The target was the UPF0145 protein BCT11_17495 from Vibrio. Its site comprised helical surfaces, two short stretches of strand and the adjoining glycine-rich loops, and the binder was an antibody Fv. All structures and binding outcomes described here were computed, and none was measured.

Target sequence: MNLEKILMSTTNSIIDGFYIAENKGIVTSSVVSGTNIFRDVFAGFRDVIGGKSQSYTNKIEEIKLEALEGLKTQAIDKSCNAILGVSIDVDEISGGGKSMLMVTAVGTAVVAKSRS

Starting Fv: VH: DVQLQESGPSLVKPSQTLSLTCSVTGDKVSIHMWSWIRKFPGNRLEYMGYVDIFDETGYNPSLKSRISITRDTSKNQYYLDLNSVTTEDTATYYCANLLQEYWGQGTLVTVSA VL: DIVLTQSPATLSVTPGNSVSLSCRASQSVSTYLHWYQQKSHESPRLLIKAASTRASGIPSRFSGSGSGTDFTLSINSVETEDFGMYFCQQDYSSLDTFGGGTKLEIK

Residues were numbered sequentially along each chain, and those named without a heavy-chain or light-chain label belong to the target. Each variant was made from, and compared with, the parent sequence, meaning the best design at that point.

The first variant combined heavy-chain L to V at position 98 with light-chain Y to M at position 92. The leucine backbone had hydrogen-bonded to target K98, while the tyrosine only grazed R39. With these changes, the modelled complex seemed more loosely bound. No reliable pose emerged, and neither change could be singled out.

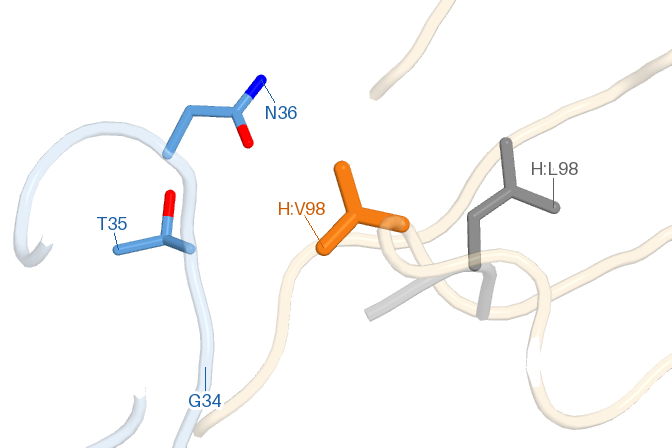
Heavy-chain L to V at position 98, overlaid on the parent pose, with the old side chain gray, the new one orange and target G34, T35 and N36 blue. Only one of the repeated predictions is pictured each time, with dashes for its possible hydrogen bonds; a bond that most other predictions lack is treated as absent in the text.

Heavy-chain H to Y at position 32 replaced a CDR-H1 histidine that lay against target S33 and hydrogen-bonded to the backbone of V32 and G34. All told, this variant was predicted to bind more weakly. It could not be placed with confidence; in these surroundings, the larger ring may have fitted poorly against the strand.

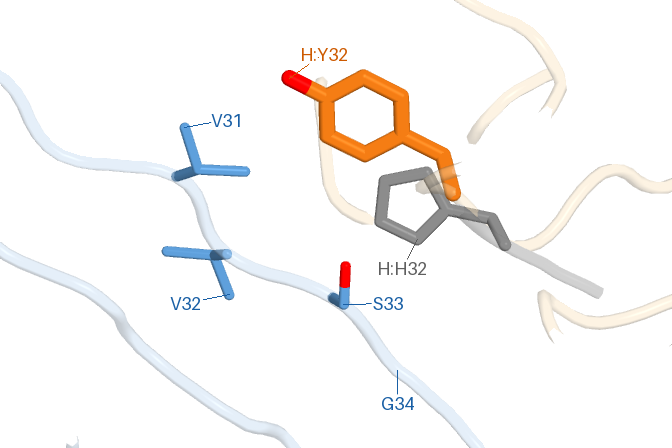
Heavy-chain H to Y at position 32, beside target V31 to G34.

Two light-chain changes followed, Y to F at position 32 and A to V at position 50. The tyrosine had rested on target R39 and G97, and the alanine on G96. The prediction was that this Fv might well bind less avidly. Its pose was uncertain, leaving both the missing hydroxyl and crowding of the glycine loop as possible causes.

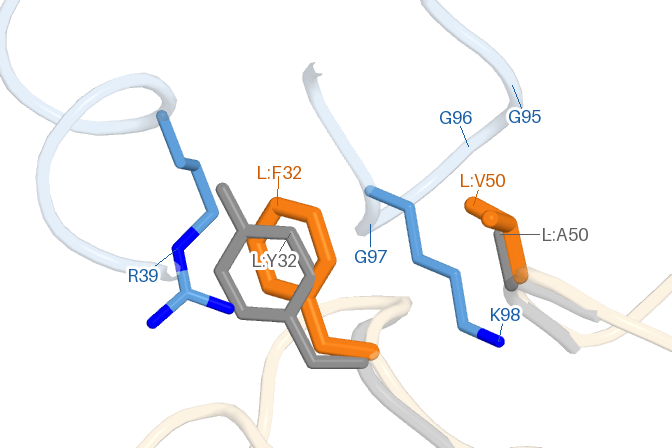
Light-chain Y to F at position 32 and A to V at position 50, overlaid on the parent pose near target R39, G96 and G97.

In CDR-H3, heavy-chain L to I at position 99 was paired with Q to R at position 100. The leucine had contacted target G34, T35 and K98, and the glutamine V32. With this pair, the computed complex seemed more tightly bound, and the variant became the parent sequence. The isoleucine met G34, T35, N36 and M100, while the arginine lay against V32, G34 and M100 and hydrogen-bonded to the V32 backbone, a bond that heavy-chain H32 lost. Heavy-chain N97 and light-chain A50 gained hydrogen bonds to the backbone of target G34 and G96, respectively. Covering the hydrophobic M100 may have helped, although the two contributions were not separable.

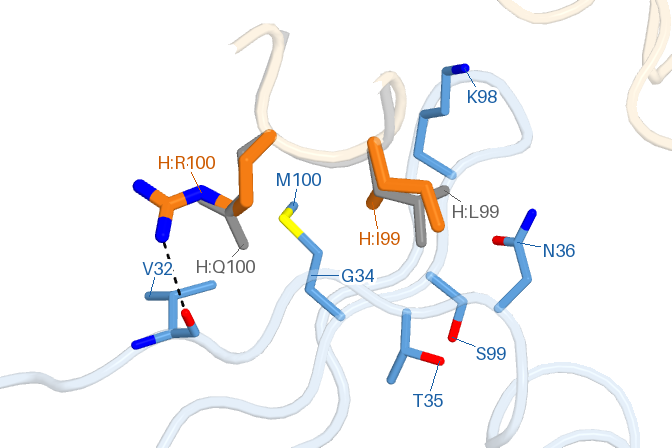
Heavy-chain L to I at position 99 and Q to R at position 100, with target V32, G34, T35 and M100.

Heavy-chain H to Y at position 32 was then made in the new parent sequence, where the histidine touched target S33 and hydrogen-bonded to the G34 backbone. Overall, this variant was predicted to bind far more weakly. No dependable pose was found. Tyrosine presumably could not reproduce the histidine's bonding geometry, and nothing in this background appeared to compensate.

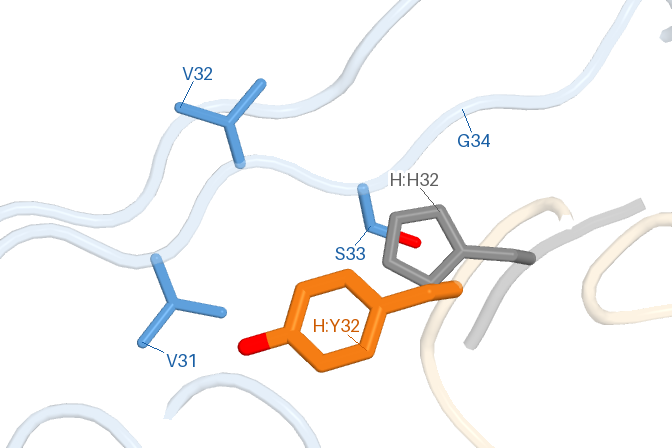
Heavy-chain H to Y at position 32, near target V32, S33 and G34.

The next variant carried heavy-chain E to F at position 56 and R to F at position 100, with light-chain H to Q at position 34. The glutamate had formed a salt bridge with target K52, the arginine had engaged V32, G34 and M100, and the histidine had touched K98. By prediction, this Fv might well bind far less avidly. Its placement was unresolved. Phenylalanine cannot form the salt bridge, but that was only one possible cost.

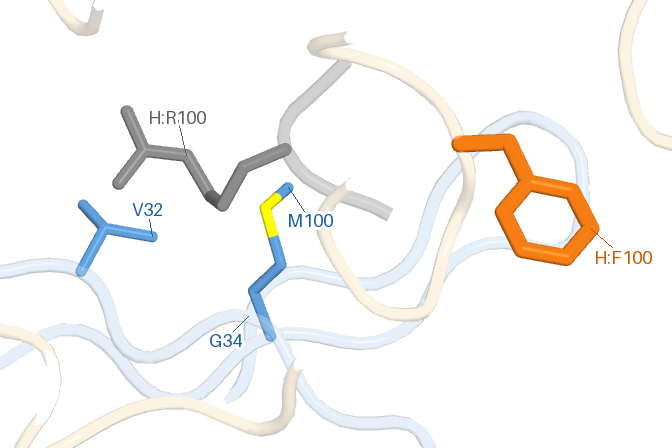
Heavy-chain R to F at position 100, overlaid on the parent pose beside target V32, G34 and M100.

Heavy-chain K to N at position 28 and M to D at position 33 were combined with light-chain D to Y at position 96. The lysine had formed a salt bridge with target E66, the methionine had touched T35 and paired backbones with G34, and the light-chain aspartate had no steady contact. With these changes, the modelled complex seemed more tightly bound, and all three were carried forward. The asparagine hydrogen-bonded to E66, the new aspartate kept the backbone pairing and added a hydrogen bond to T35, and the tyrosine made one to N36. Supplying polar partners to T35 and N36 plausibly outweighed the lost salt bridge, though no change was isolated.

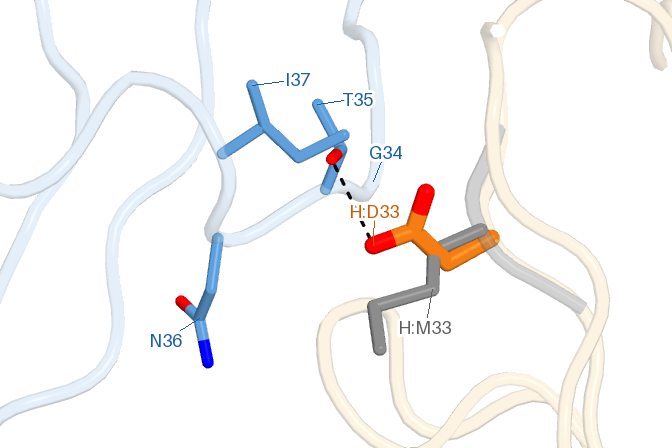
Heavy-chain M to D at position 33, with target G34 to I37.

Heavy-chain N to H at position 28 and light-chain Y to W at position 96 replaced the residues hydrogen-bonded to target E66 and N36. All told, the variant was expected to bind more weakly. The histidine merely leaned on E66, the tryptophan scarcely reached N36, and heavy-chain S30 lost a hydrogen bond to target K59. Ring contact was apparently a poor substitute for these bonds.

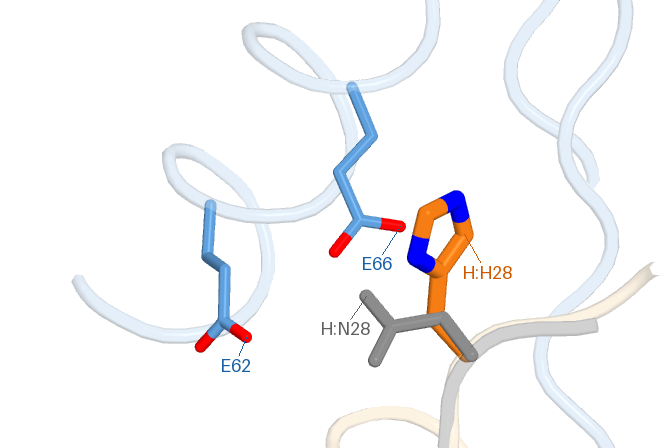
Heavy-chain N to H at position 28, near target E62 and E66.

Heavy-chain I to S at position 31 altered a CDR-H1 residue that packed against target S33 and I63 and bonded to S33 through its backbone. The calculation suggested that this Fv might well bind far less avidly. No convincing pose resulted. The small, polar serine probably left unfilled the space between the target's strand and helix.

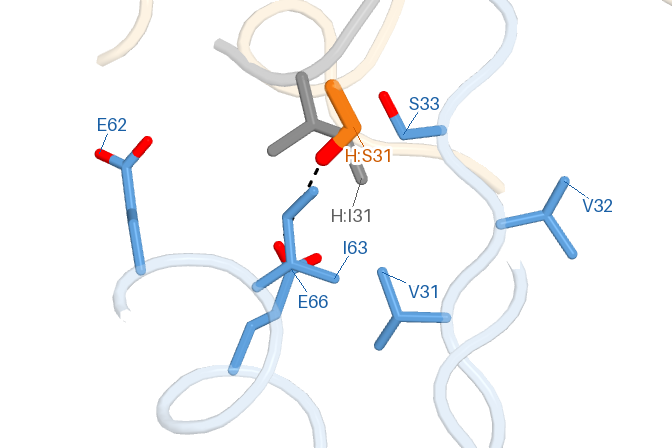
Heavy-chain I to S at position 31, with target V31, S33, E62 and I63.

Another variant joined heavy-chain I to R at position 31 and F to D at position 54 with light-chain Y to P at position 92. The isoleucine had contacted target S33 and I63, the phenylalanine I37, S55, Y56 and K59, and the tyrosine, marginally, R39. Here the computed complex seemed far more loosely bound. Its geometry was undetermined, but charges at two nonpolar contacts were a likely burden, and proline may have distorted CDR-L3.

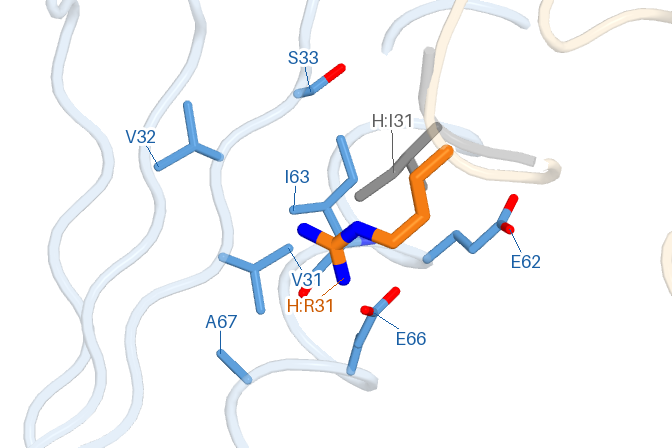
Heavy-chain I to R at position 31, overlaid on the parent pose near target S33, E62, I63 and E66.

Three heavy-chain changes were next made in CDR-H3: L to Y at position 98, I to K at position 99 and R to K at position 100. The leucine backbone had bonded to target K98, and the other two residues had together covered V32, G34 to N36 and M100. Overall, the variant was predicted to bind far more weakly. New contacts could not be assigned; a charged lysine in the isoleucine's packing site was one plausible cause.

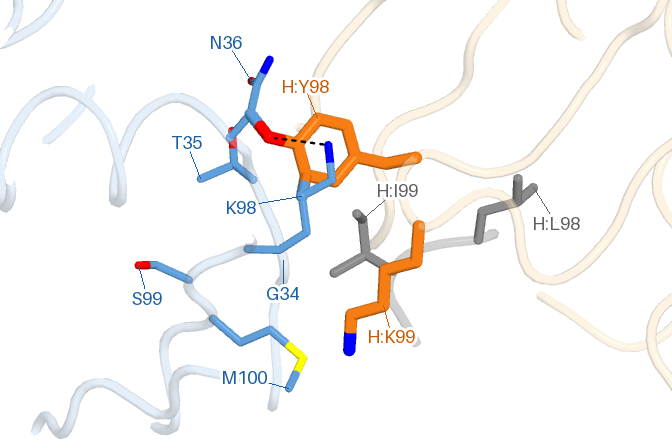
Heavy-chain L to Y at position 98 and I to K at position 99, with target G34, T35, K98 and M100.

Heavy-chain S to A at position 30 came with L to P at position 98 and I to F at position 99. The serine had hydrogen-bonded to target K59 and E62, the leucine backbone to K98, and the isoleucine had touched G34 to N36 and M100. As modelled, this Fv might well bind far less avidly. It adopted no trustworthy pose. The absent hydroxyl, a constrained backbone or the bulky ring could each have contributed.

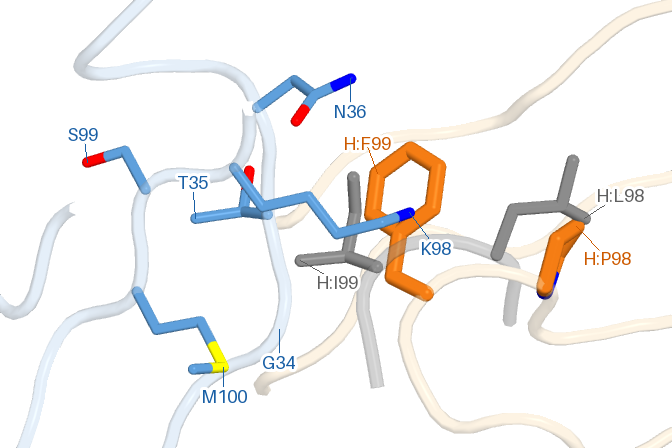
Heavy-chain L to P at position 98 and I to F at position 99, with target T35, N36, K98 and M100.

Heavy-chain D to E at position 52, in CDR-H2, was paired with light-chain K to R at position 49, in the framework. The aspartate had lain against target I37 and the lysine against G96. With both changes, the predicted complex seemed more loosely bound. The glutamate retained I37 and gained a salt bridge with R46, but the arginine only brushed G95, and heavy-chain H32 and N97 each lost a contact with target G34. Losses at the two loops may have outweighed the new charge pair.

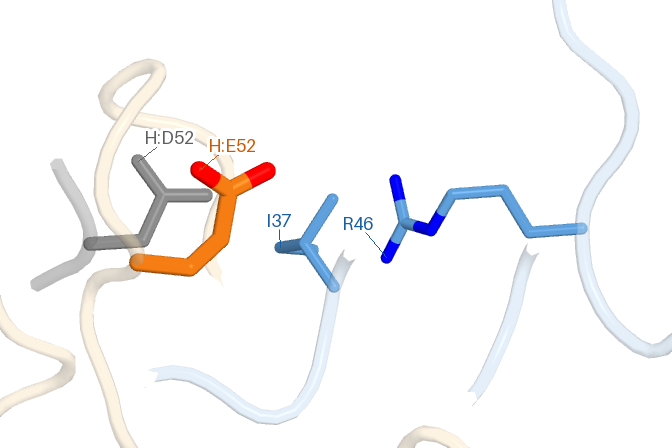
Heavy-chain D to E at position 52, with target I37 and R46.

Heavy-chain D to E at position 33 and R to Y at position 100 accompanied light-chain Y to W at position 92. The aspartate had bonded to target G34 and T35, the arginine had engaged V32, G34 and M100, and the tyrosine had grazed R39. All told, this variant was computed to bind far more weakly. The glutamate lacked the T35 hydrogen bond, the new tyrosine missed G34, and the tryptophan stayed peripheral, although heavy-chain E101 gained a salt bridge with target K98. A poorer fit at G34 and T35 seemed likely, but the contacts did not fully explain so large a decline.

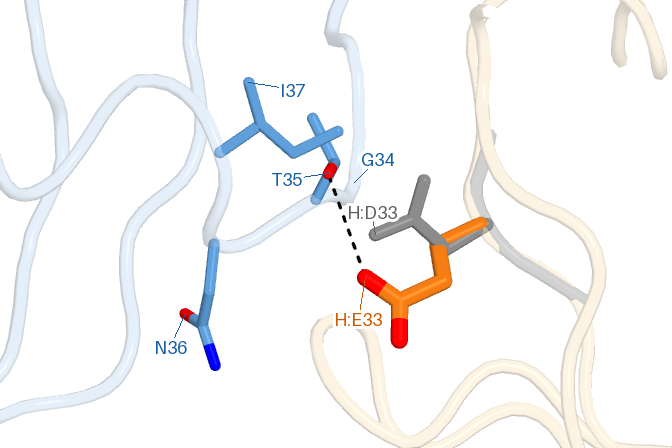
Heavy-chain D to E at position 33, beside target G34 to I37.

Heavy-chain F to L at position 54 replaced the CDR-H2 ring that contacted target I37, S55, Y56 and K59. The prediction was that this Fv might well bind more avidly, and it became the parent sequence. The leucine touched only I37 and S55, so added packing there did not explain the gain. A smaller hydrophobic group may have let the loops settle better, and a like-charge approach between heavy-chain D27 and target E66 disappeared.

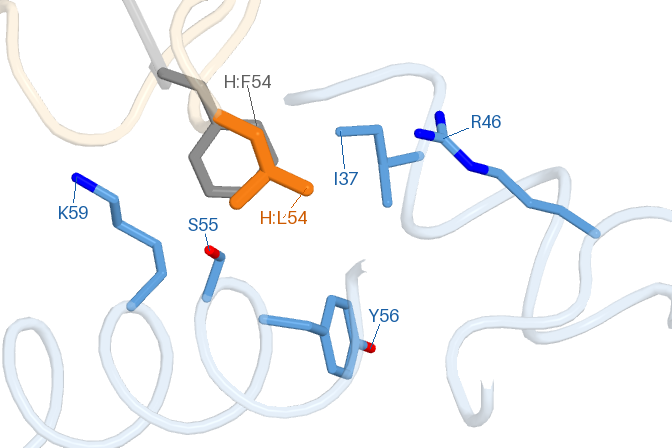
Heavy-chain F to L at position 54, with target I37, S55, Y56 and K59.

Heavy-chain I to L at position 31 and E to H at position 56 were tried with light-chain L to N at position 95. The isoleucine had engaged target S33, G34 and I63, the glutamate had paired with K52, and the light-chain leucine had no stable partner. With these changes, the modelled complex seemed more loosely bound. The new leucine kept the backbone bonds but missed I63, and neither histidine nor asparagine made steady contact. Losing the K52 salt bridge may have mattered, despite a new one between heavy-chain D52 and target R46.

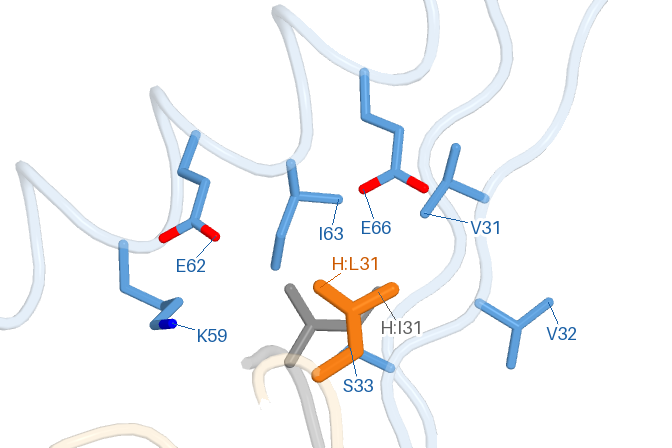
Heavy-chain I to L at position 31, near target V31, S33 and I63.

Heavy-chain I to L at position 31 was also combined with H to Y at position 32. Both old residues had packed against target S33, with the isoleucine reaching I63 and the histidine bonding to the V32 and G34 backbone. Overall, the variant was predicted to bind about as strongly as the parent sequence, which was retained. The leucine contacted V31, S33 and I63, and the tyrosine lay on S33 and G34 without the histidine's bonds. Heavy-chain N28 and S30 also lost hydrogen bonds. Broader packing and a salt bridge from heavy-chain E101 to target K98 may have compensated, suggesting that the cost of tyrosine depended on its surroundings.

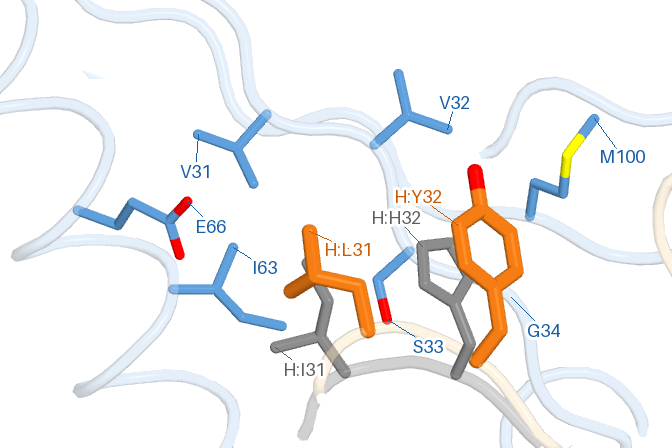
Heavy-chain I to L at position 31 and H to Y at position 32, with target V31 to G34 and I63.

Heavy-chain I to Q at position 53 was paired with light-chain S to E at position 94. The isoleucine had nestled against target T35, F38 and K59, whereas the serine only skirted N36 and R39. By prediction, this Fv might well bind far less avidly. No pose was well supported. A polar amide probably suited the F38 surface poorly, though the added charge could also have contributed.

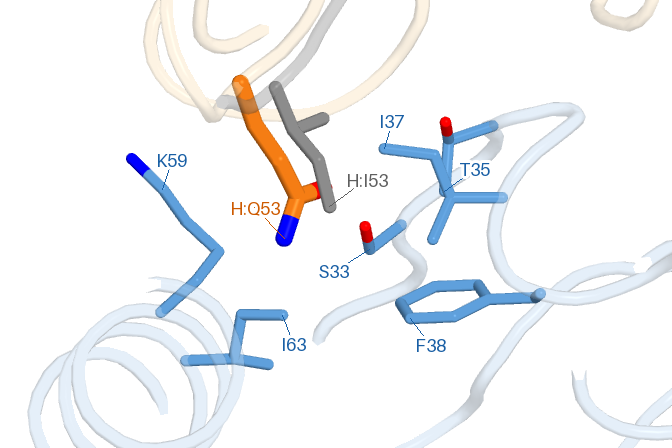
Heavy-chain I to Q at position 53, overlaid on the parent pose near target T35, F38 and K59.

The best design overall was the variant that introduced heavy-chain F to L at position 54. It also carried heavy-chain N28, D33, I99 and R100 and light-chain Y96. It was predicted to bind far better than the starting Fv, with moderate confidence in the modelled interface.

Final Fv: VH: DVQLQESGPSLVKPSQTLSLTCSVTGDNVSIHDWSWIRKFPGNRLEYMGYVDILDETGYNPSLKSRISITRDTSKNQYYLDLNSVTTEDTATYYCANLIREYWGQGTLVTVSA VL: DIVLTQSPATLSVTPGNSVSLSCRASQSVSTYLHWYQQKSHESPRLLIKAASTRASGIPSRFSGSGSGTDFTLSINSVETEDFGMYFCQQDYSSLYTFGGGTKLEIK

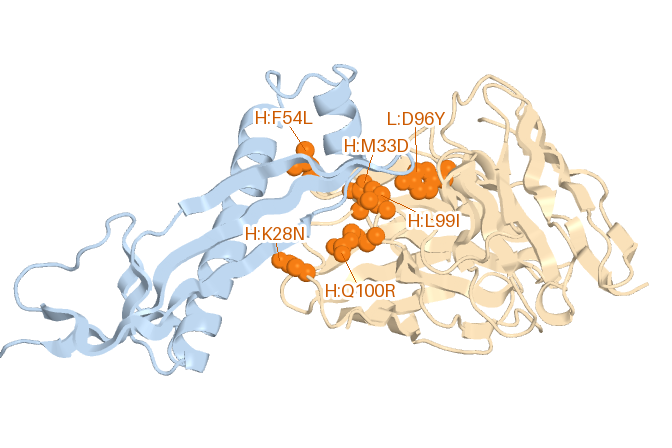
The final complex, with the target pale blue, the Fv pale orange and side chains differing from the start as orange spheres.

Taken together, the predictions favored a binder that followed the target closely from V32 to N36. Heavy-chain positions 31 to 33 supplied hydrogen bonds along this stretch, doing best with a branched hydrophobic residue at 31, histidine at 32 and the short aspartate at 33. Heavy-chain I99 and R100 together covered target V32, G34, T35 and M100, and light-chain Y96 bonded to target N36. On the helical surface, the preferred residues were aliphatic at heavy-chain positions 53 and 54, small and polar at 28 and 30, and acidic at 56, opposite target K52. Light-chain Y32, K49 and A50 lined the target's G96 and G97 loop, while light-chain D91 paired with target R39 and K98. Many of these preferences rested on combined changes. With that caveat, the predictions disfavored polar or charged replacements at heavy-chain positions 31, 53, 54 and 99, aromatic rings at 56 and 100, tyrosine alone at 32, and new salt bridges gained at the expense of contacts with target G34 and T35.